Interviewer: The target is DNA-directed RNA polymerase subunit Rpo4.

Target sequence: MPKKIVECKEATISAVKEFLEKLKESVELSPMQRVTLDYASKLAKLPSEKAEALVSKLVEEFKLSRFTAVQIANILPQTIEELRTLLVVEGRIFLTSELEKMLSIIKEFSE

Starting antibody Fv: VH: QVQLVQSGAEVKKPGASVKVSCKASGYTYTFLGIHWVRQAPGQGLEWMGRIKFDNGDTKYAPRLQDRVTMTRDTSTSTVYMELSSLRSEDTAVYYCARRGLDLRIYWGQGTTVTVSS VL: DVVMTQSPLSLPVTLGQPASISCKSSQSYLHSDGIASLNWFQQRPGQSPRRLIYWTKFRVSGVPDRFSGSGSGTDFTLKISRVEAEDVGVYYCMQSIQGLYTFGQGTRLEIK

In silico complex, binder last:
């Protein structure tokens, strides 16, 4: 029987990877789950714990939507221009000083 | 509350080694680096190196890289700093430190290492 | 090896007056956006160091706005617009270049 969806929340690519890696320890993954794990393993940039910490910091500090914060944690933009592209969906103007601070935080979490 | 608890004071002779531990308590983010910084009596801060807790990667200050080794034990949330071939100028307080999510730096209480004949 | 050189090493200041501390790096390193990974730390007497400024100019949460950082390339400055009694201590710059961290030798700020 299909499972009922109670709540849906954005997950980082690395959260998906680590979830499926752990699930694989106890059950055989479906073909779709195996494809998803392969994709996530190739694209994940930060450990899930670190990516989630970055998401939380960005939401708290800049009042970003979780969607945008997750996209930033997945992509790790390195320039103001890349960052602006990801922020378009927020529908508001960010000062250059805010973008610089946001980028400095991203770099702190990247190493 | 995040707390770093270091092992106790040590007295060593020249030529010996010392191993200082640093246990992170109340902290769930194991991915952040643990840095070691020392301060000789009346002197400034000297960065010794850091270890990334999640994968064990290390970077050491070039001045110390021949003598310093850092390791971690993920099961106990503990890192270790070992300094070999001790000299009198290695007499200092040794701190472990890490960055919090608030970008503050959290410091252990310090471990005094005294190297004397 | 990167060397971070602070000046002055001793800085007596009258309460309420500004203070300025210089930090010079022997090696220039800039990220793609032109912002250097330079930090300022304060160590009050008998306490562990406290991070004030990260990435040259951004204050850590809870740091008073009388503290400001600036600089680029190899030259960096910490300014205190009006010195208060609680600002007594030693100030260190620290730079991260390619995963290596180097402290300046420290500047002792005193009230005259």
């Amino acid at each position: 029987m299909p499972k009922k969806i109670v709540e849906c929340k954005e997950a980082t690519i690395s959260a998906v990877k680590e979830f499926l890696e752990k699930l694989k320890e106890s059950v055989e993954l479906s073909p779709m789950q195996r494809v998803t794990l392969d994709y996530a393993s190739k694209l994940a940039k930060l450990p899930s714990e670190k990516a989630e910490a970055l998401v939380s910091k960005l939401v708290e500090e800049f009042k970003l939507s979780r969607f945008t914060a997750v996209q930033i944690a997945n992509i790790l933009p390195q320039t103001i221009e890349e960052l602006r592209t990801l922020l378009v969906v927020e529908g508001r103007i960010f000062l250059t000083s805010e973008l610089e601070k946001m980028l400095s935080i991203i770099k702190e979490f990247s190493e | 509350q995040v707390q770093l608890v270091q092992s106790g004071a040590e007295v060593k002779k020249p030529g010996a080694s010392v191993k200082v531990s640093c246990k992170a308590s109340g902290y769930t983010y194991t991915f952040l680096g643990i840095h070691w910084v020392r301060q000789a009596p009346g002197q400034g801060l000297e960065w010794m190196g850091r270890i990334k807790f999640d994968n064990g990667d290390t970077k050491y200050a070039p001045r110390l890289q021949d003598r310093v080794t850092m390791t971690r034990d993920t099961s106990t949330s503990t890192v270790y700093m070992e300094l070999s071939s001790l000299r009198s100028e290695d007499t200092a307080v040794y701190y472990c430190a890490r960055r919090g999510l608030d970008l503050r730096i959290y410091w252990g209480q310090g471990t005094t290492v005294t190297v004397s004949s | 090896d990167v060397v971070m050189t602070q000046s002055p090493l001793s800085l007596p200041v009258t309460l309420g007056q500004p203070a300025s501390i210089s930090c010079k790096s022997s090696q220039s390193y800039l990220h793609s956006d032109g912002i250097a990974s330079l930090n300022w730390f304060q160590q009050r007497p008998g306490q562990s160091p406290r991070r004030l400024i990260y990435w040259t100019k951004f204050r850590v949460s809870g740091v008073p706005d009388r503290f400001s950082g600036s600089g680029s390339g190899t030259d960096f400055t910490l300014k205190i617009s009006r010195v208060e009694a609680e600002d007594v201590g030693v100030y260190y710059c620290m730079q991260s270049i390619q995963g290596l961290y180097t402290f300046g030798q420290g500047t002792r700020l005193e009230i005259k």

Designer: All structures and outcomes here are computed predictions, with no experimental measurement behind them.

Interviewer: Numbering each chain sequentially, what does heavy-chain T28W do?

Designer: Thr28, in CDR-H1, makes no lasting contact with the target. Predicted affinity stays about level, so the starting design remains the current lead. Tryptophan finds no steady partner either, which probably explains why its bulk adds nothing.

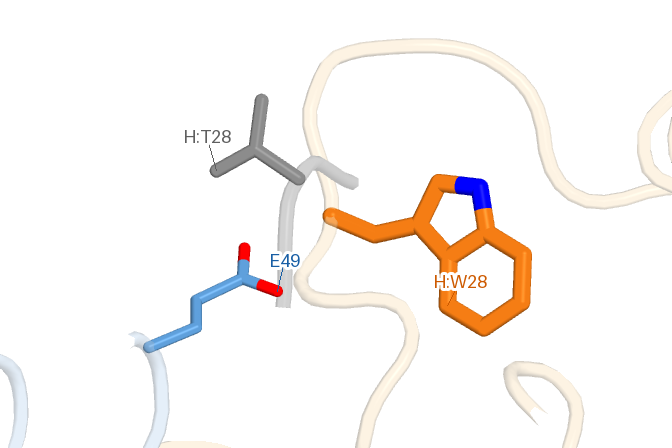
Heavy-chain T28W with target Glu49, showing the old side chain in gray, the new one in orange and the target in blue. In every panel, a dashed line is a polar contact in that particular model; the text counts only contacts that most of the models share.

Interviewer: What about heavy-chain R99S?

Designer: Arg99, in CDR-H3, lies against target Glu108, forming a salt bridge and a hydrogen bond to its backbone. The calculation disfavors the mutant, and it is dropped. Its placement on the target is uncertain, so the cause cannot be read from contacts.

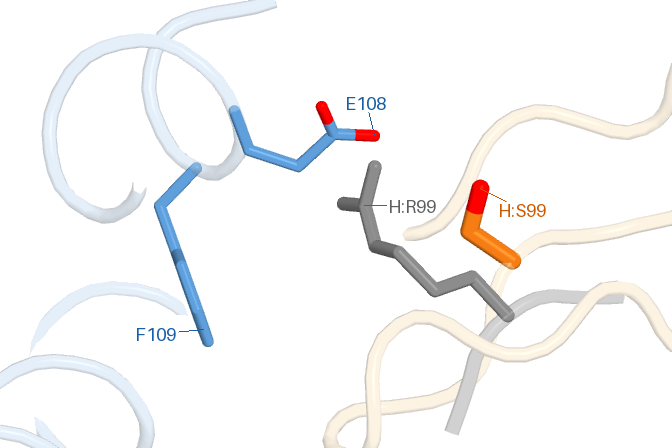
Heavy-chain R99S with target Glu108 and Phe109.

Interviewer: And heavy-chain N55S+R99T?

Designer: This replaces the same arginine along with Asn55, a CDR-H2 residue without a stable target contact. Predicted affinity is little changed, and the current lead stays. Ser55 has no partner, and Thr99 only grazes target Glu108. Losing the salt bridge therefore seems tolerable here, and the contacts do not explain why serine at 99 fares differently.

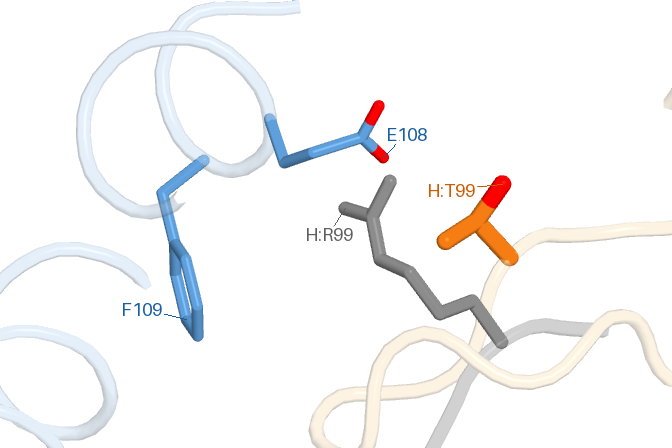
Heavy-chain R99T with target Glu108 and Phe109.

Interviewer: How does light-chain I35L fare?

Designer: Ile35, in CDR-L1, rests against target Glu100. Predicted affinity rises, making this mutant the current lead. Leucine touches the same glutamate. Branching farther from the backbone may give it an easier fit, though no new contact accounts for the gain.

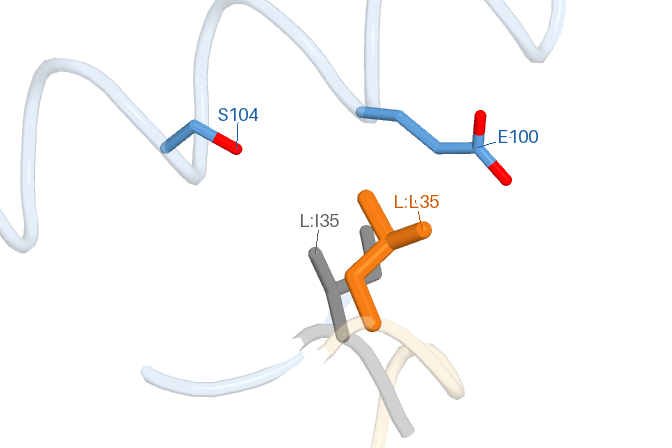
Light-chain I35L with target Glu100 and Ser104.

Interviewer: What happens with light-chain S37D+Y101R?

Designer: Ser37, in CDR-L1, has no steady partner, while Tyr101, in CDR-L3, hydrogen-bonds to target Glu111. The pair is favored by the calculation and carried forward. Arg101 now forms a salt bridge with that glutamate, whereas Asp37 puts a negative charge near target Glu108 and Glu111. Light-chain His31 and Asp33 also lose their packing against target Lys107 and Ile80, respectively. The bridge plausibly outweighs these costs, but neither mutation is seen alone.

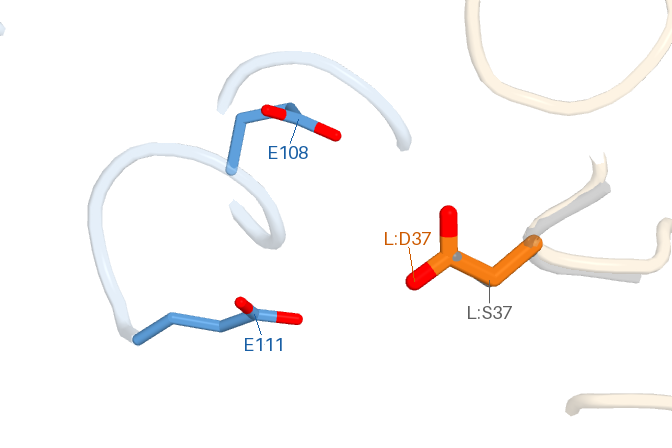
Light-chain S37D with target Glu108 and Glu111.

Interviewer: What comes of heavy-chain L103K + light-chain F58Y?

Designer: Heavy-chain Leu103, in CDR-H3, touches target Glu108, and light-chain Phe58, in CDR-L2, lies across target Glu100, Lys101 and Ser104. Predicted affinity falls sharply, so neither is kept. No reliable arrangement of the complex emerges. Burying a new charge or hydroxyl may be costly, but the two effects cannot be separated.

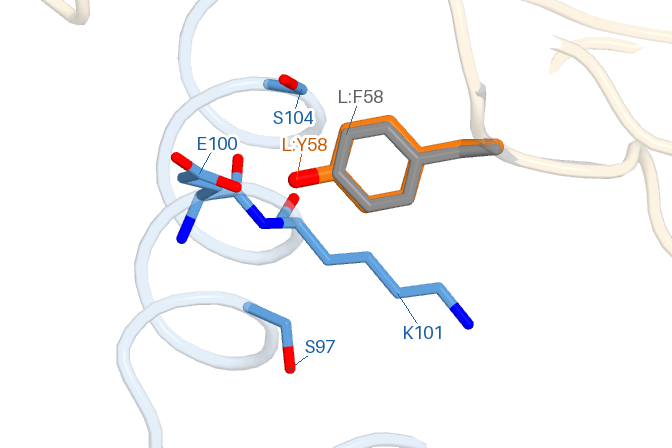
Light-chain F58Y, overlaid on the earlier design's pose, with target Ser97, Glu100, Lys101 and Ser104.

Interviewer: And light-chain D33I+W55F?

Designer: Asp33, in CDR-L1, touches target Leu103. Trp55, in CDR-L2, covers target Ser104, Lys107 and Glu108, hydrogen-bonding to the glutamate. The calculation has no real preference, and the current lead stands. Ile33 keeps the leucine contact, while Phe55 keeps the serine and lysine but loses the glutamate. A better nonpolar match at 33 might offset that loss, or both changes might matter little.

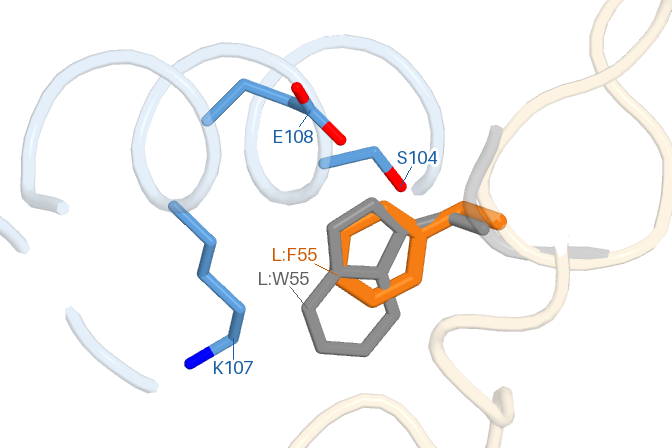
Light-chain W55F with target Ser104, Lys107 and Glu108.

Interviewer: What does heavy-chain G33I do?

Designer: Gly33, in CDR-H1, has no side chain and no consistent contact. The calculation favors isoleucine, which joins the current lead. It just brushes target Glu111, and light-chain Asp33 regains its contact with target Ile80. So faint a touch is a thin explanation, and the larger residue may also fill space or steady the loop.

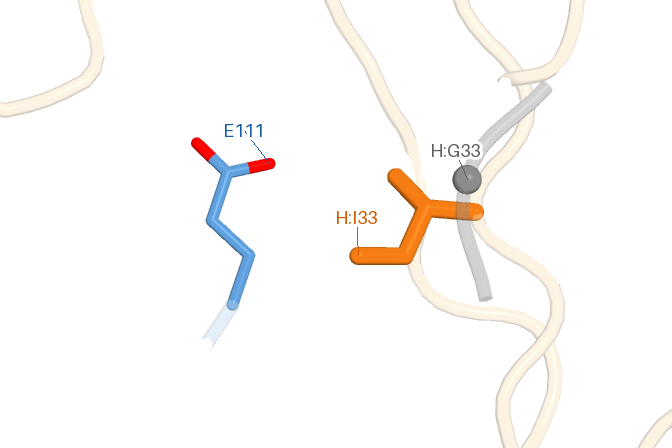
Heavy-chain G33I with target Glu111.

Interviewer: How about heavy-chain I33A?

Designer: That trims the isoleucine at the edge of target Glu111. Predicted affinity falls, so Ile33 stays. Alanine makes no lasting contact. Both it and glycine trail isoleucine, which suggests that side-chain size matters here.

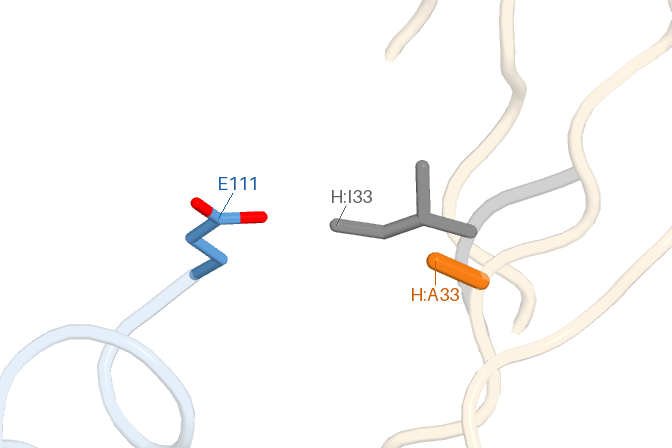
Heavy-chain I33A with target Glu111.

Interviewer: What about heavy-chain F31N + light-chain K57Y?

Designer: Heavy-chain Phe31, in CDR-H1, sits against target Pro47 and Lys50, and light-chain Lys57, in CDR-L2, forms a salt bridge with target Glu100. The mutant is strongly disfavored by the calculation and set aside. Asn31 retains only the proline, and Tyr57 has no steady partner. Heavy-chain Arg99 and Leu101 pick up target Glu111 and Glu49, respectively, but the arginine also nears the like charge of target Lys50. Light-chain Asp33 loses target Ile80, and light-chain Tyr54 loses target Ile105. Giving up ring packing and a charge pair together probably unsettles the wider interface.

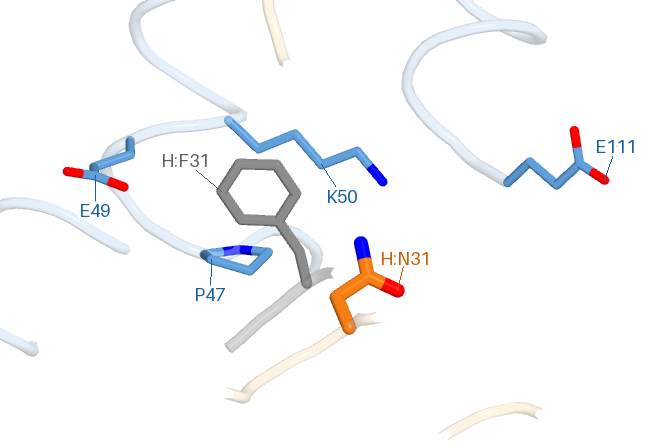
Heavy-chain F31N with target Pro47, Glu49, Lys50 and Glu111.

Interviewer: How does light-chain Y54M+W55L fare?

Designer: Tyr54, a framework residue, meets target Ser104, Ile105 and Glu108, beside Trp55 on target Ser104, Lys107 and Glu108. There is a large fall in predicted affinity, and both rings are retained. The mutant cannot be placed with confidence. Flexible aliphatic side chains may be poor substitutes for two broad rings against this helix.

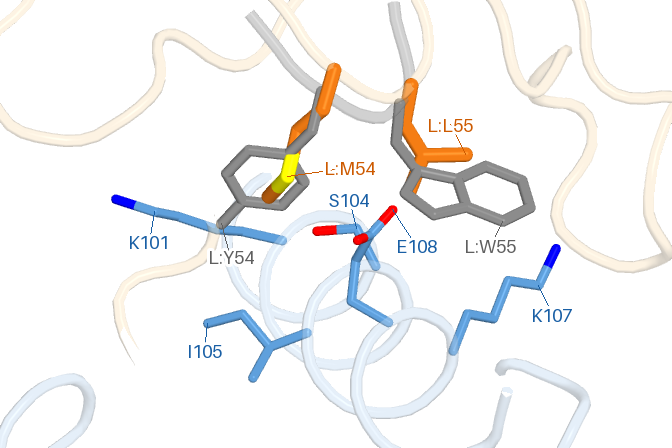
Light-chain Y54M+W55L with target Lys101, Ser104, Ile105, Lys107 and Glu108.

Interviewer: And heavy-chain T28S+L103Y?

Designer: Thr28 still lacks a partner, while heavy-chain Leu103 now nestles among target Lys57, Glu108 and Phe109. The calculation heavily disfavors the pair, leaving the current lead in place. The modelled complex is too uncertain to give contacts. Since position 28 tolerates tryptophan, crowding by tyrosine is the likelier cause, though it is not isolated.

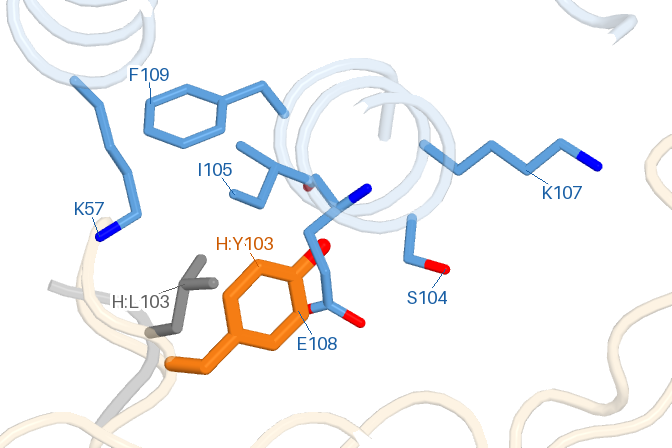
Heavy-chain L103Y, overlaid on the earlier design's pose, with target Lys57, Ser104, Ile105, Lys107, Glu108 and Phe109.

Interviewer: What does light-chain K57Y do alone?

Designer: It removes the lysine paired with target Glu100. Predicted affinity falls, and the mutation is not kept. Tyrosine makes no stable contact, and a salt bridge gained between light-chain Asp33 and target Lys107 apparently fails to compensate. The fall is smaller than when heavy-chain F31N accompanies it, suggesting that the asparagine adds its own cost in that pair.

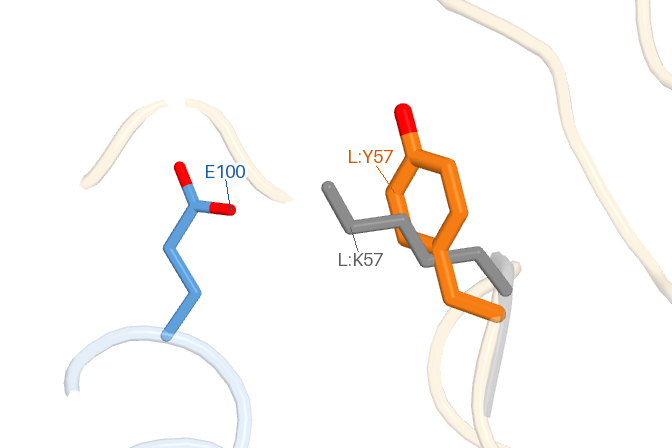
Light-chain K57Y with target Glu100.

Interviewer: What happens with light-chain Y54Q+R101N?

Designer: Tyr54 lies along target Ser104, Ile105 and Glu108, and Arg101 pairs with target Glu111. This mutant is disfavored by the calculation and dropped. Gln54 holds only target Glu108, Asn101 has no steady partner, and light-chain Asp33 slips off target Ile80. Reduced packing and the missing charge pair could both contribute.

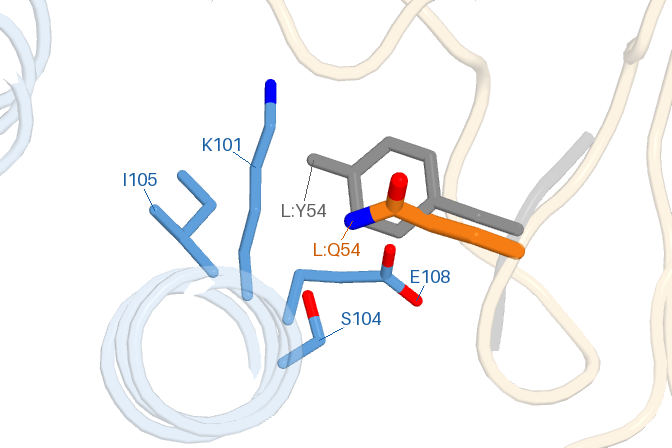
Light-chain Y54Q with target Lys101, Ser104, Ile105 and Glu108.

Interviewer: And light-chain Y54W?

Designer: The same tyrosine, on target Ser104, Ile105 and Glu108, gives way to a larger ring. Predicted affinity falls steeply, so tyrosine stays. Trp54 trades target Glu108 for Lys101. Light-chain Trp55 also loses its packing against that glutamate, and heavy-chain Leu103 leaves target Phe109. Light-chain Asp33 gains a hydrogen bond to target Ser104 but loses target Ile80. The extra bulk seems to displace its neighbors, so being aromatic is not enough.

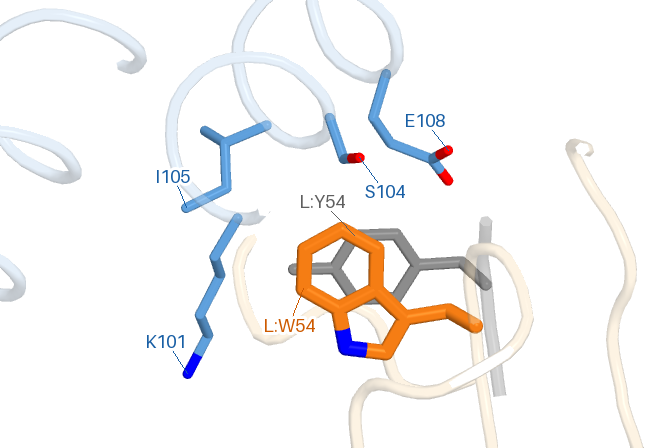
Light-chain Y54W with target Lys101, Ser104, Ile105 and Glu108.

Interviewer: What comes of heavy-chain F31W + light-chain D33W?

Designer: Heavy-chain Phe31 touches target Pro47 and Lys50, and light-chain Asp33 touches target Ile80 and Leu103. Predicted affinity rises, and the mutant becomes the current lead. Both tryptophans keep those contacts. Trp31 adds packing and a hydrogen bond with target Glu49, which heavy-chain Leu101 now touches too. Trp33 spreads onto target Glu100, Ser104 and Lys107, hydrogen-bonding to the serine. Both sites appear to suit a broad ring bearing a hydrogen-bond donor, although each mutation's share is unknown.

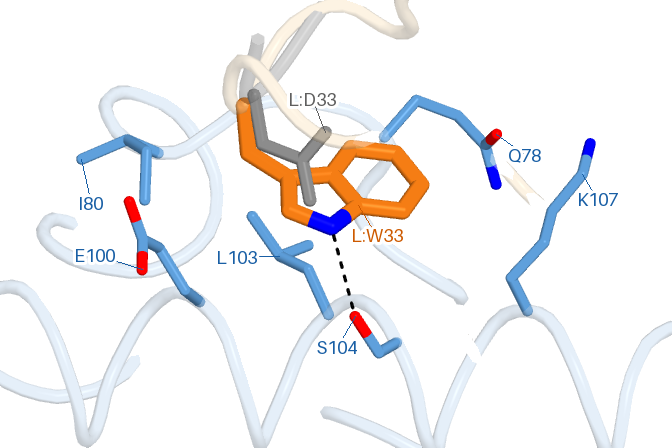
Light-chain D33W with target Gln78, Ile80, Glu100, Leu103, Ser104 and Lys107.

Interviewer: How about heavy-chain G100D?

Designer: Gly100, in CDR-H3, has no regular contact with the target. Predicted affinity holds about steady, and the mutation is not adopted. Aspartate finds no partner either. Heavy-chain Ile33 loses its touch on target Glu111, hinting that the isoleucine's value lies beyond that contact.

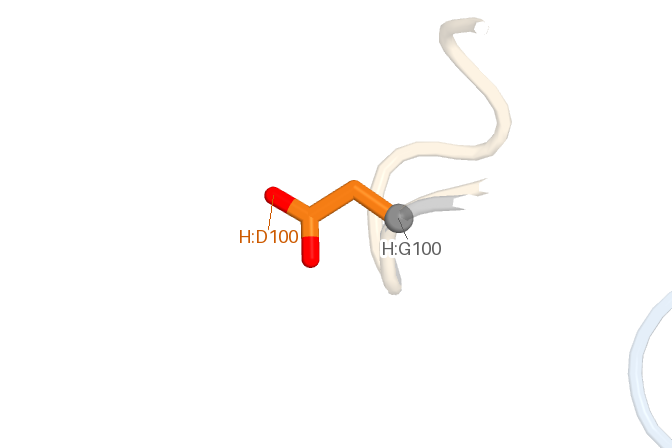
Heavy-chain G100D, with no target residue close enough to draw.

Interviewer: What does light-chain H31Y do?

Designer: His31, in CDR-L1, only skims target Lys107. The calculation rates the mutant about equal, so histidine remains. Tyrosine rests more fully against the lysine, but that extra packing seems to bring no net benefit.

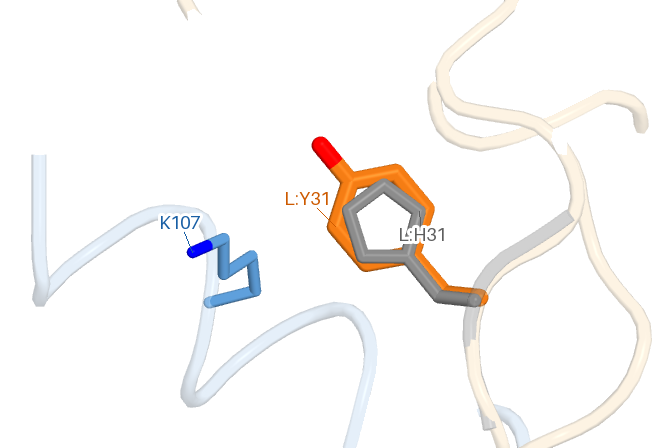
Light-chain H31Y with target Lys107.

Interviewer: Which design comes out best overall?

Designer: The one carrying heavy-chain F31W+G33I and light-chain D33W+I35L+S37D+Y101R. The calculation favors it over the start by a wide margin, and its interface is predicted with confidence.

Its sequence is: VH: QVQLVQSGAEVKKPGASVKVSCKASGYTYTWLIIHWVRQAPGQGLEWMGRIKFDNGDTKYAPRLQDRVTMTRDTSTSTVYMELSSLRSEDTAVYYCARRGLDLRIYWGQGTTVTVSS VL: DVVMTQSPLSLPVTLGQPASISCKSSQSYLHSWGLADLNWFQQRPGQSPRRLIYWTKFRVSGVPDRFSGSGSGTDFTLKISRVEAEDVGVYYCMQSIQGLRTFGQGTRLEIK

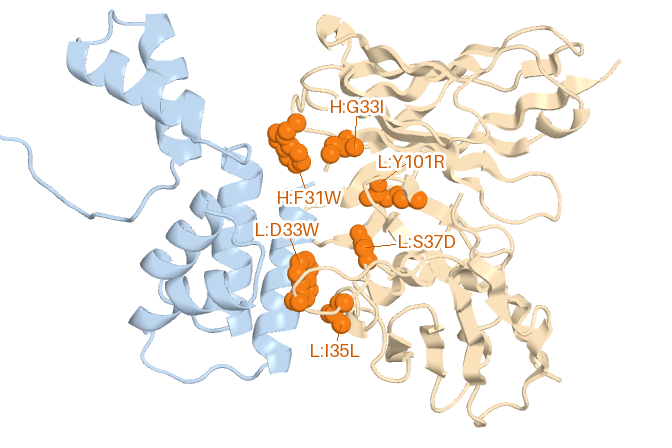
The whole final complex, with the target pale blue, the binder pale orange and side chains that differ from the start as orange spheres.

Interviewer: What does this target want from a binder?

Designer: The predictions favor aromatic cover along the target helix from Glu100 to Glu108, supplied by light-chain Trp33, Tyr54, Trp55 and Phe58. They also favor a design with heavy-chain Trp31 against target Pro47, Glu49 and Lys50, heavy-chain Leu103 beside target Phe109, and isoleucine over smaller residues at heavy-chain 33. At light-chain 35, leucine is preferred to isoleucine.

Positive side chains meet the target's glutamates: light-chain Lys57 pairs with Glu100, light-chain Arg51 with Glu108 and light-chain Arg101 with Glu111. Heavy-chain Arg99 bridges the latter two glutamates, though the evidence that it is needed is mixed.

The predictions argue against serine at heavy-chain 99, tyrosine at light-chain 57, tryptophan at light-chain 54, and replacing both rings at light-chain 54 and 55 with aliphatic chains. From paired mutations only, they also caution against lysine or tyrosine at heavy-chain 103 and asparagine at heavy-chain 31. Added bulk seems most useful where it extends a contact without dislodging its neighbors.